# Fitting a nanobody to a Streptomyces VOC domain

A lysine sits on a helix of this target, a VOC domain-containing protein from Streptomyces. Its charged tip and long hydrocarbon stem offer a binder two kinds of chemistry in one side chain. The binder here is a nanobody, and each trial makes replacements in the best design so far. All structures and changes in binding come from computation, and no experiment has checked them.

Target sequence: MKQQPAPNAPSICPYLFYRDPAKGFAFLLEAFGLEKRTVHEVDGQVLNAQAGLGPYTVFVGQARTERKLQPASELPAVHAGVMMVVDDVDAHYRRAHQAGAVIEYEPRDMPYGLREYGARDLEGNLWFFASHLTS

Starting nanobody: QVQLVESGGGLVQAGGSLRLSCTASGYTSDIVLMAWYRQAPGKERELVAAIFDNGLTNYADSVKGRFTISRDNTKNTVSLQMDSLKPEDTAVYYCNAASLDRSRLSFVHFWGQGTQVTVSS

In silico complex, binder last:
């Protein structure tokens, strides 16, 4: 069983908006190895959900054009991304690549002490996954 | 269910070109990605190229710049244009579709029967 944070503990969580939250959520689980935490459905449609890895939580919400919340794939550019530290970035990369994630760059050692790769999810959101270098 | 039919394989000389096509039928409304995988004798099946329902694409490094995946505006047909073919591209090429199972929030993968591509020296 994975730990869940205390209800009132301070945290910062990415909140991503998908045209189809069910597809977006399922992709995060399959390609990026995130875990299902919560799913809120109304009339059989996923309205929002939470995916997690260890203490980290990502909120998945529905894109709402009338509120100017559009998925990355419908925008001319993305100016933000999600960075997650994972146990084995090379294994994580292989899983994501095999699942069809768009790879921005393969795992490489960065000058700031991480081994890191970049990818996009199925609606174009930018993700970075890394493991700490042991030196 | 989803059924996939591939076409376009064959024998070609190194440096030549082939175009593979794959058409999906059945319950296609929840397909989120279509892809080409390949498997050479004695090797594991590997991703070659993928295209999402929103048009985003992904390529294996070994084929980037030489292969192009595209889809028909009907969204049920994907093609793989293979240029500058090399003998190491010889493999059975399989079409794959990933479809969302909305009750489980997970993907179900459907596979074509495969089409042989042989690149001679």
């Amino acid at each position: 069983m994975k730990q869940q944070p205390a209800p009132n503990a301070p945290s910062i969580c990415p909140y991503l908006f998908y045209r189809d939250p069910a597809k977006g959520f399922a992709f995060l689980l399959e390609a990026f190895g995130l875990e299902k935490r919560t799913v809120h459905e109304v009339d059989g449609q996923v309205l929002n959900a939470q995916a997690g890895l260890g203490p980290y939580t990502v909120f998945v919400g529905q894109a709402r054009t009338e509120r100017k919340l559009q998925p990355a794939s419908e925008l001319p550019a993305v100016h933000a991304g999600v960075m997650m530290v994972v146990d084995d970035v090379d294994a994580h990369y292989r899983r994501a690549h095999q699942a069809g994630a768009v790879i921005e760059y393969e795992p490489r050692d960065m000058p700031y002490g991480l081994r890191e790769y970049g990818a996009r999810d199925l609606e174009g959101n930018l993700w970075f996954f890394a493991s700490h270098l042991t030196s | 269910q989803v059924q996939l039919v591939e076409s376009g394989g064959g024998l070609v000389q190194a440096g030549g070109s082939l175009r593979l096509s794959c058409t999906a039928s059945g319950y296609t409304s929840d397909i989120v990605l279509m892809a080409w995988y390949r498997q050479a004798p004695g090797k594991e099946r590997e991703l070659v190229a993928a295209i999402f329902d929103n048009g985003l694409t992904n390529y294996a490094d070994s084929v980037k710049g030489r292969f192009t995946i595209s889809r028909d505006n009907t969204k049920n047909t994907v093609s793989l244009q293979m240029d500058s073919l090399k003998p190491e591209d010889t493999a059975v090429y399989y079409c794959n579709a990933a479809s969302l199972d909305r009750s489980r929030l997970s993907f179900v993968h459907f596979w074509g029967q495969g089409t042989q591509v042989t690149v001679s020296s």

Residues are numbered sequentially along each chain, without an antibody numbering scheme. The lysine is the target's K23.

## 1. L100V and L105D

Do L100V and L105D hurt binding? Yes, the predicted loss is large. In the starting design, these CDR3 leucines cover a mostly nonpolar surface: L100 lies against the target's A22 and K23, and L105 against its A22, F25, V39 and V46. The variant cannot be placed reliably, so its contacts are unknown. A charged aspartate seems ill suited to that surface, though the shorter valine may also matter.

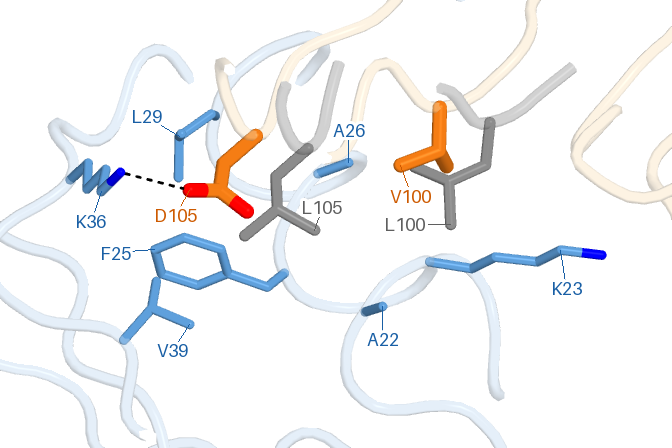
L100V and L105D near the target's A22, K23, F25 and V39, with old side chains gray, new ones orange and target residues blue. These views use one predicted model apiece and draw its polar contacts as dashes; the text follows the consensus of the predictions, so the two can differ.

## 2. S106T and F107L

Does the variant with S106T and F107L gain or lose affinity? It gains, according to the prediction. In CDR3, leucine meets the same target residues as the phenylalanine did, A26, F27 and E30, while threonine, like serine, only grazes the target's A26.

Nearby, the backbone of the binder's R104 gains a hydrogen bond to the target's K36, and the binder's R102 no longer sits close to the like-charged target K23. The loop may settle better, though neither replacement can be credited alone. Both are carried forward.

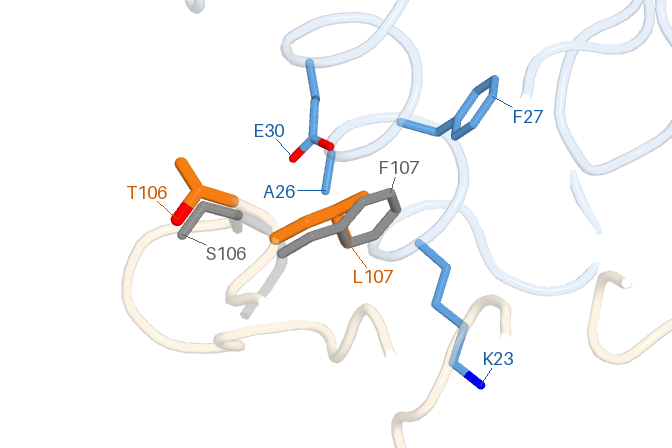
S106T and F107L beside the target's K23, A26, F27 and E30.

## 3. N54H and L107N

Do N54H and L107N improve on the best design so far? No, predicted binding falls sharply. In CDR2, histidine keeps the asparagine's hydrogen bond to the backbone of the target's L122 and adds contact with its L122 and E123. Binder position 107 trades its nonpolar fit against the target helix for a hydrogen bond to that helix's E30, probably a poor exchange. The previous trial's changes around the binder's R102 and R104 are also undone.

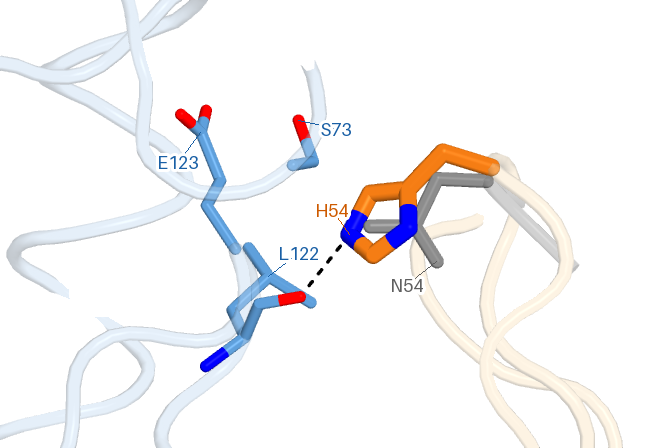
N54H with the target's S73, L122 and E123.

## 4. L105N and H109Y

Do L105N and H109Y weaken binding? Yes, the model says they do. Asparagine still reaches the target's F25 and V39 and hydrogen-bonds to its K36, but gives up the leucine's contacts with target A22 and V46. Further along CDR3, tyrosine rests against the target's E30 without the histidine's hydrogen bond. Either loss could explain the decline.

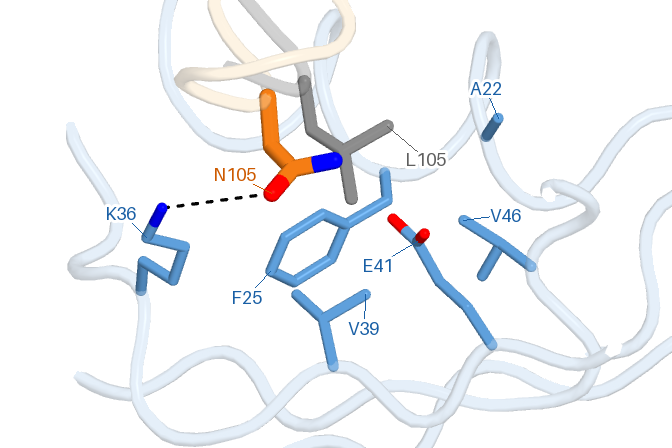
L105N among the target's A22, F25, K36, V39 and V46.

## 5. F52R and R104K

Is affinity gained or lost with F52R and R104K? Neither: computed affinity is about the same, and the best design so far stays. In CDR2, F52 lies against the target's F27, G100 and L122. Arginine keeps the L122 contact and hydrogen-bonds to the G100 backbone, which may compensate for the lost ring. The binder's K104 retains the bond to the target's K36, as suits an interaction made through the binder's backbone.

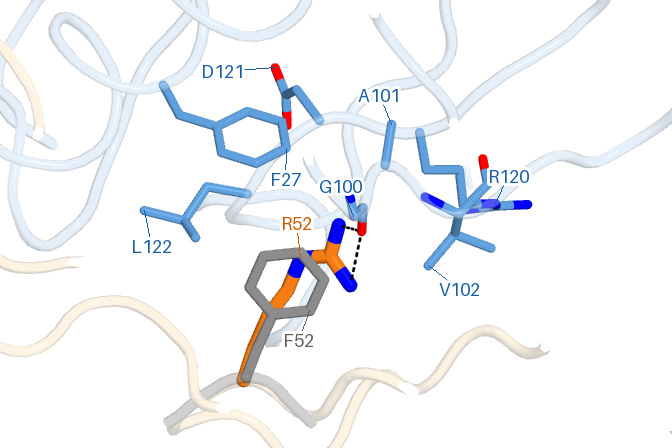
F52R with the target's F27, G100 and L122.

## 6. D30E and L105R

Does binding improve with D30E and L105R? No, it is predicted to decline. Binder position 30, in CDR1, only brushes the target's K23 with either acid. Arginine at binder position 105 forms a salt bridge with the target's E41, but of the leucine's partners it keeps only V39. It also brings positive charge near the target's K36, which loses its bond to the binder's R104. The salt bridge apparently cannot cover these costs.

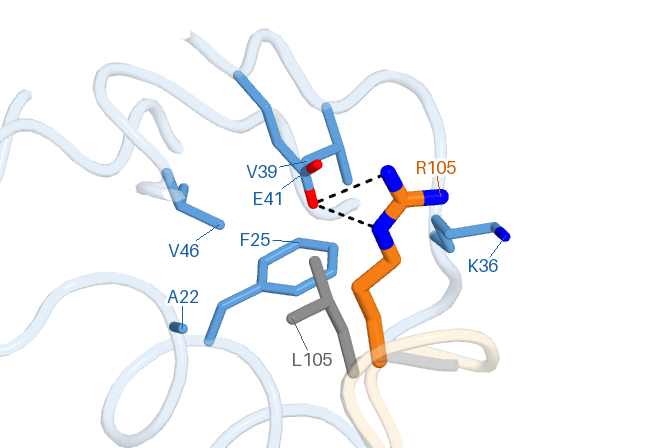
L105R with the target's F25, K36, V39, E41 and V46.

## 7. V32P and L100G

Are V32P and L100G harmful to binding? Yes, severely so in the prediction. Proline in CDR1 keeps the valine's contact with the target's K23 and adds its L122. Glycine has no side chain to replace the leucine against the target's A22, and hardly reaches K23.

Despite some new contacts elsewhere, the binder's D53 loses its salt bridge to the target's K23, and the binder's N54 and R104 lose their hydrogen bonds. Proline stiffens a backbone and glycine loosens it, so either could be disturbing the loops.

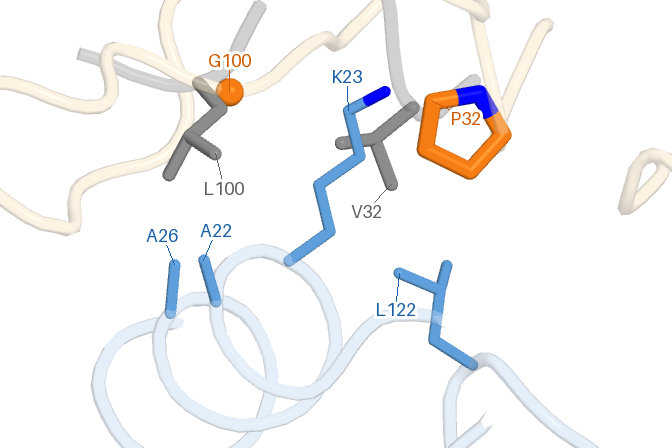
V32P and L100G near the target's A22, K23 and L122.

## 8. V32D and F52S

Which way does affinity move with V32D and F52S? Predicted affinity drops steeply, and no reliable bound arrangement emerges. The binder's V32 had rested against the target's K23, and its F52 against the target's F27, G100 and L122. Serine is probably too short to fill the ring's place, and aspartate may be costly to bury even beside a lysine.

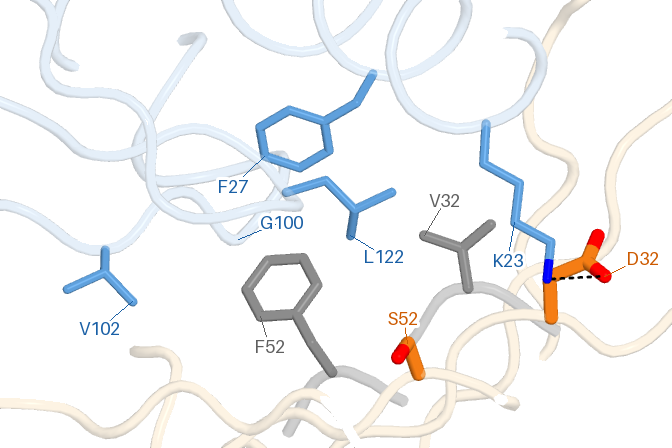
V32D and F52S near the target's K23, F27, G100 and L122.

## 9. I31W and L100F

Does the version with I31W and L100F bind better? No, modelled binding is weaker. In CDR1, isoleucine skims the target's K23, while tryptophan finds no lasting contact. Phenylalanine keeps the leucine's partners, target A22 and K23, and adds A26. The binder's D30 gains a salt bridge to that lysine, but its R104 loses the bond to the target's K36. The extra bulk may displace CDR3.

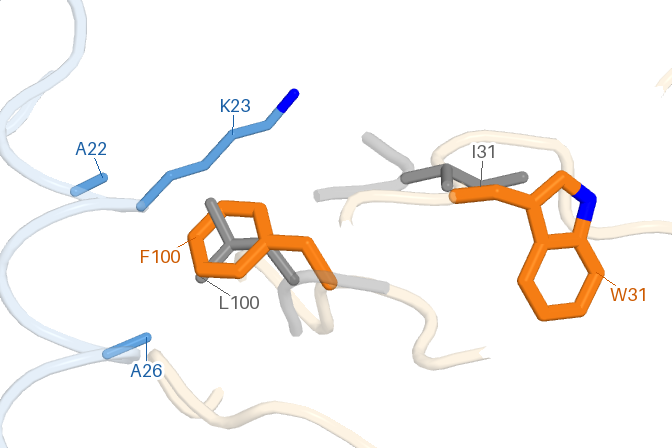
I31W and L100F beside the target's A22, K23 and A26.

## 10. R102S and L105Y

Do R102S and L105Y cost the binder anything? Yes, binding is expected to weaken. The binder's R102 has only glancing contact with the target's D20 and A22, and serine has no steady partner. Tyrosine lies against the target's F25, K36 and V39, missing the A22 and V46 that leucine reaches. A flat ring may fit this patch less well than a branched side chain.

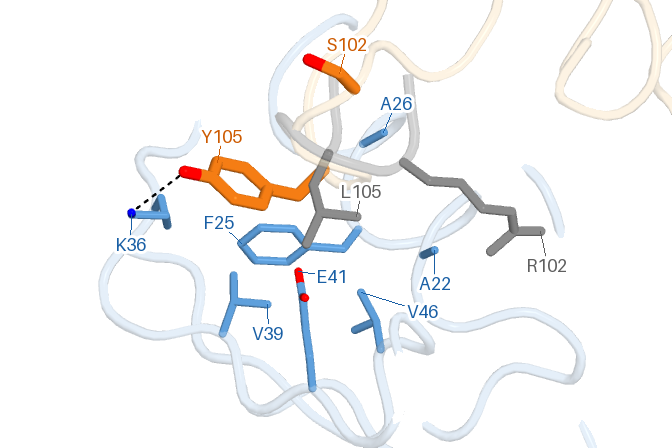
R102S and L105Y with the target's A22, F25, K36, V39 and V46.

## 11. I31W and L100Y

Do I31W and L100Y raise or lower affinity? They lower predicted affinity greatly. Tryptophan again has no stable partner, and tyrosine meets the target's A22, K23 and A26. As in trial 9, the binder's D30 gains a salt bridge and its R104 loses a hydrogen bond.

This time the binder's R102 bonds to the backbone of the target's G44, and the binder's L105 loses the target's F25 and V46. Only a hydroxyl separates this variant from that of trial 9, and it seems to push CDR3 further out of place.

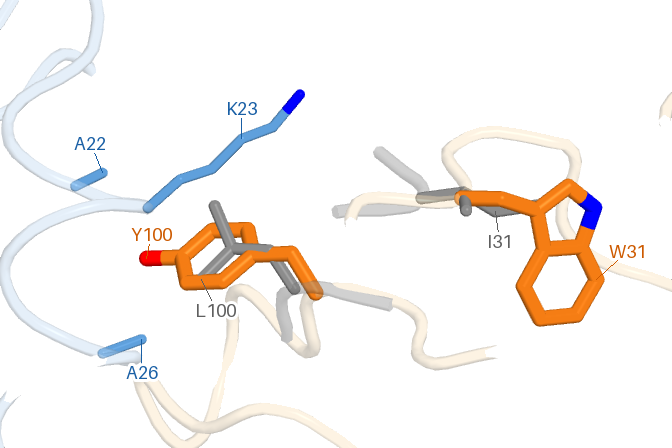
I31W and L100Y beside the target's A22, K23 and A26.

## 12. L33K and S103E

Is binding better with L33K and S103E? Yes, the prediction improves. In CDR1, leucine only skirts the target's F27 and A99, whereas lysine hydrogen-bonds to the A99 backbone. That residue lies at the end of a helix, where exposed carbonyls tend to suit a positive donor.

In CDR3, serine has no steady contact and glutamate just reaches the target's K36. The binder's framework L47 loses contact with the target's H97. The new bond is a plausible source of the gain, though it is not tested alone. Both replacements are carried forward.

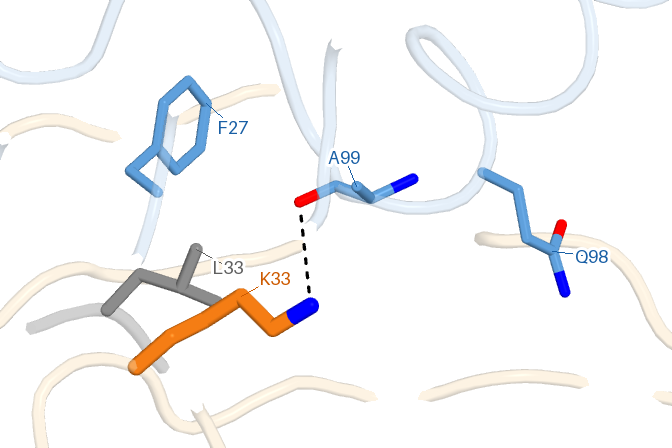
L33K with the target's F27, Q98 and A99.

## 13. D53E and R104E

Do D53E and R104E impair binding? No, predicted binding is essentially unchanged, and neither is kept. Glutamate in CDR2 preserves the salt bridge to the target's K23 but fits less closely against it, while the binder's L100 gains contact with that lysine. Binder position 104 keeps its backbone bond to the target's K36 despite the reversed charge.

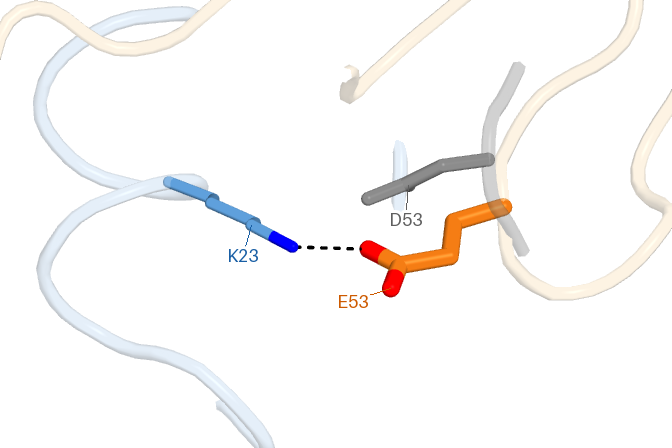
D53E with the target's K23.

## 14. K33R and L56F

What happens to affinity with K33R and L56F? It falls in the calculation. Arginine preserves the bond to the backbone of the target's A99. In CDR2, phenylalanine leaves the leucine's partner, target V102, for the target's S73, L122, E123 and G124. That more polar surface may suit it poorly, but the contacts do not clearly explain the loss.

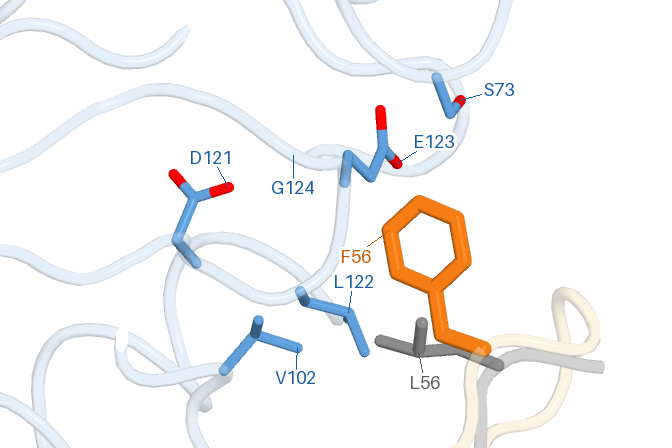
L56F with the target's S73, V102, L122, E123 and G124.

## 15. R102Y and L107K

Do R102Y and L107K strengthen binding? No, it is predicted to be much weaker. Tyrosine settles against the target's A22, which arginine only brushed. Lysine forms a salt bridge with the target's E30 but gives up the leucine's contact with target A26, and the binder's H109 fits less closely against that glutamate. As in trial 3, a polar bond seems a poor substitute for nonpolar cover here.

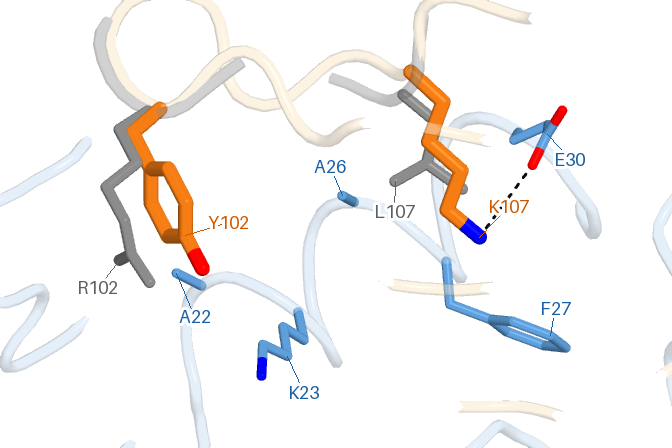
R102Y and L107K with the target's A22, A26 and E30.

## 16. K33L and D101N

Does binding suffer with K33L and D101N? Yes, the model predicts a loss. Restoring leucine removes the hydrogen bond to the target's A99, and binder position 101 has no steady contact before or after. The binder's L100 and L107 gain contacts, but its R104 loses the bond to the target's K36. This supports a role for the binder's K33, although D101N could affect the shape of CDR3.

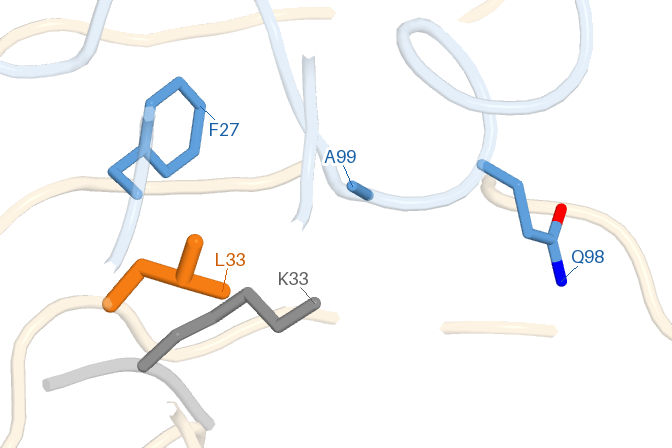
K33L with the target's F27, Q98 and A99.

## 17. K33M and F52Y

Is affinity higher or lower with K33M and F52Y? It is predicted to be far lower. Methionine is roughly as long as lysine but cannot donate the hydrogen bond to the target's A99. Tyrosine keeps the phenylalanine's contacts with the target's F27 and L122 and bonds to its G100 backbone. The binder's R104 again loses its bond to the target's K36. The lost bonds may contribute, but do not clearly account for so large a drop.

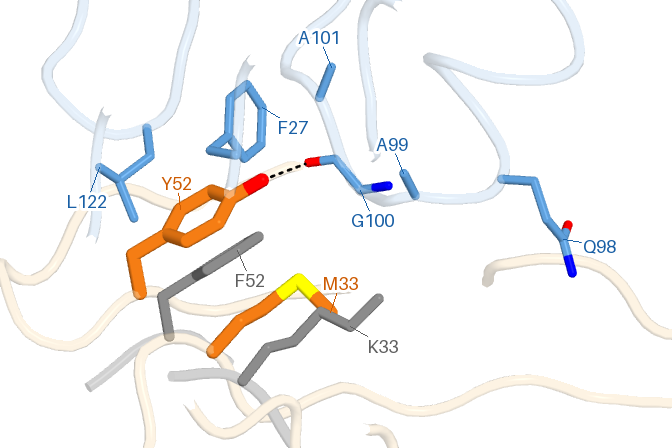
K33M and F52Y with the target's F27, A99, G100 and L122.

## What this target wants

The best design overall comes from trial 12 and carries L33K, S103E, S106T and F107L. Its modelled interface is confident, and it is predicted to bind far better than the starting nanobody.

Final sequence: QVQLVESGGGLVQAGGSLRLSCTASGYTSDIVKMAWYRQAPGKERELVAAIFDNGLTNYADSVKGRFTISRDNTKNTVSLQMDSLKPEDTAVYYCNAASLDRERLTLVHFWGQGTQVTVSS

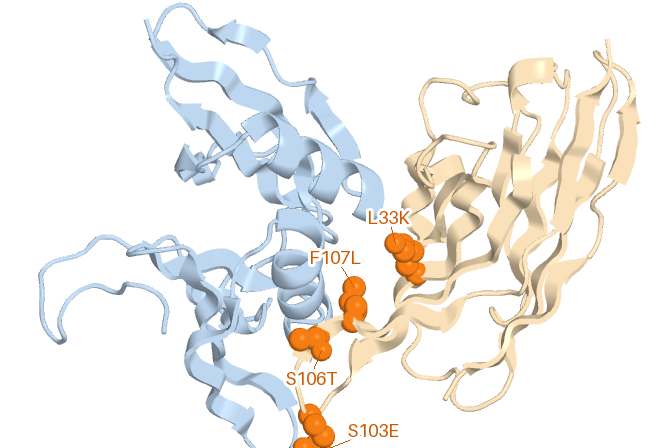
The final complex, with the target pale blue, the binder pale orange and side chains that differ from the start as orange spheres.

With replacements always tested in pairs, the preferences at each position are inferences. The predictions favor leucines in CDR3: L100 against the target's A22, L105 against its A22, F25, V39 and V46, and L107 against its A26 and E30. Every variant that replaces one of these fares worse, even when it gains a hydrogen bond or salt bridge.

Around that core, they favor lysine at binder position 33 for the target's A99 backbone, and valine at 32 and an acid at 53 for the target's K23. Binder position 52 appears to need a sizeable side chain against the target's L122, with phenylalanine and arginine both tolerated. The binder's H109 bonds to the target's E30, while its Y37, N54 and N58 bond to the target backbone. Binder position 104 accepts either charge, and its backbone bond to the target's K36 often disappears in weaker variants.

The changes to avoid, on these predictions, are polar or charged side chains at binder positions 105 and 107, shrinking or enlarging L100, and removing the donor at 33.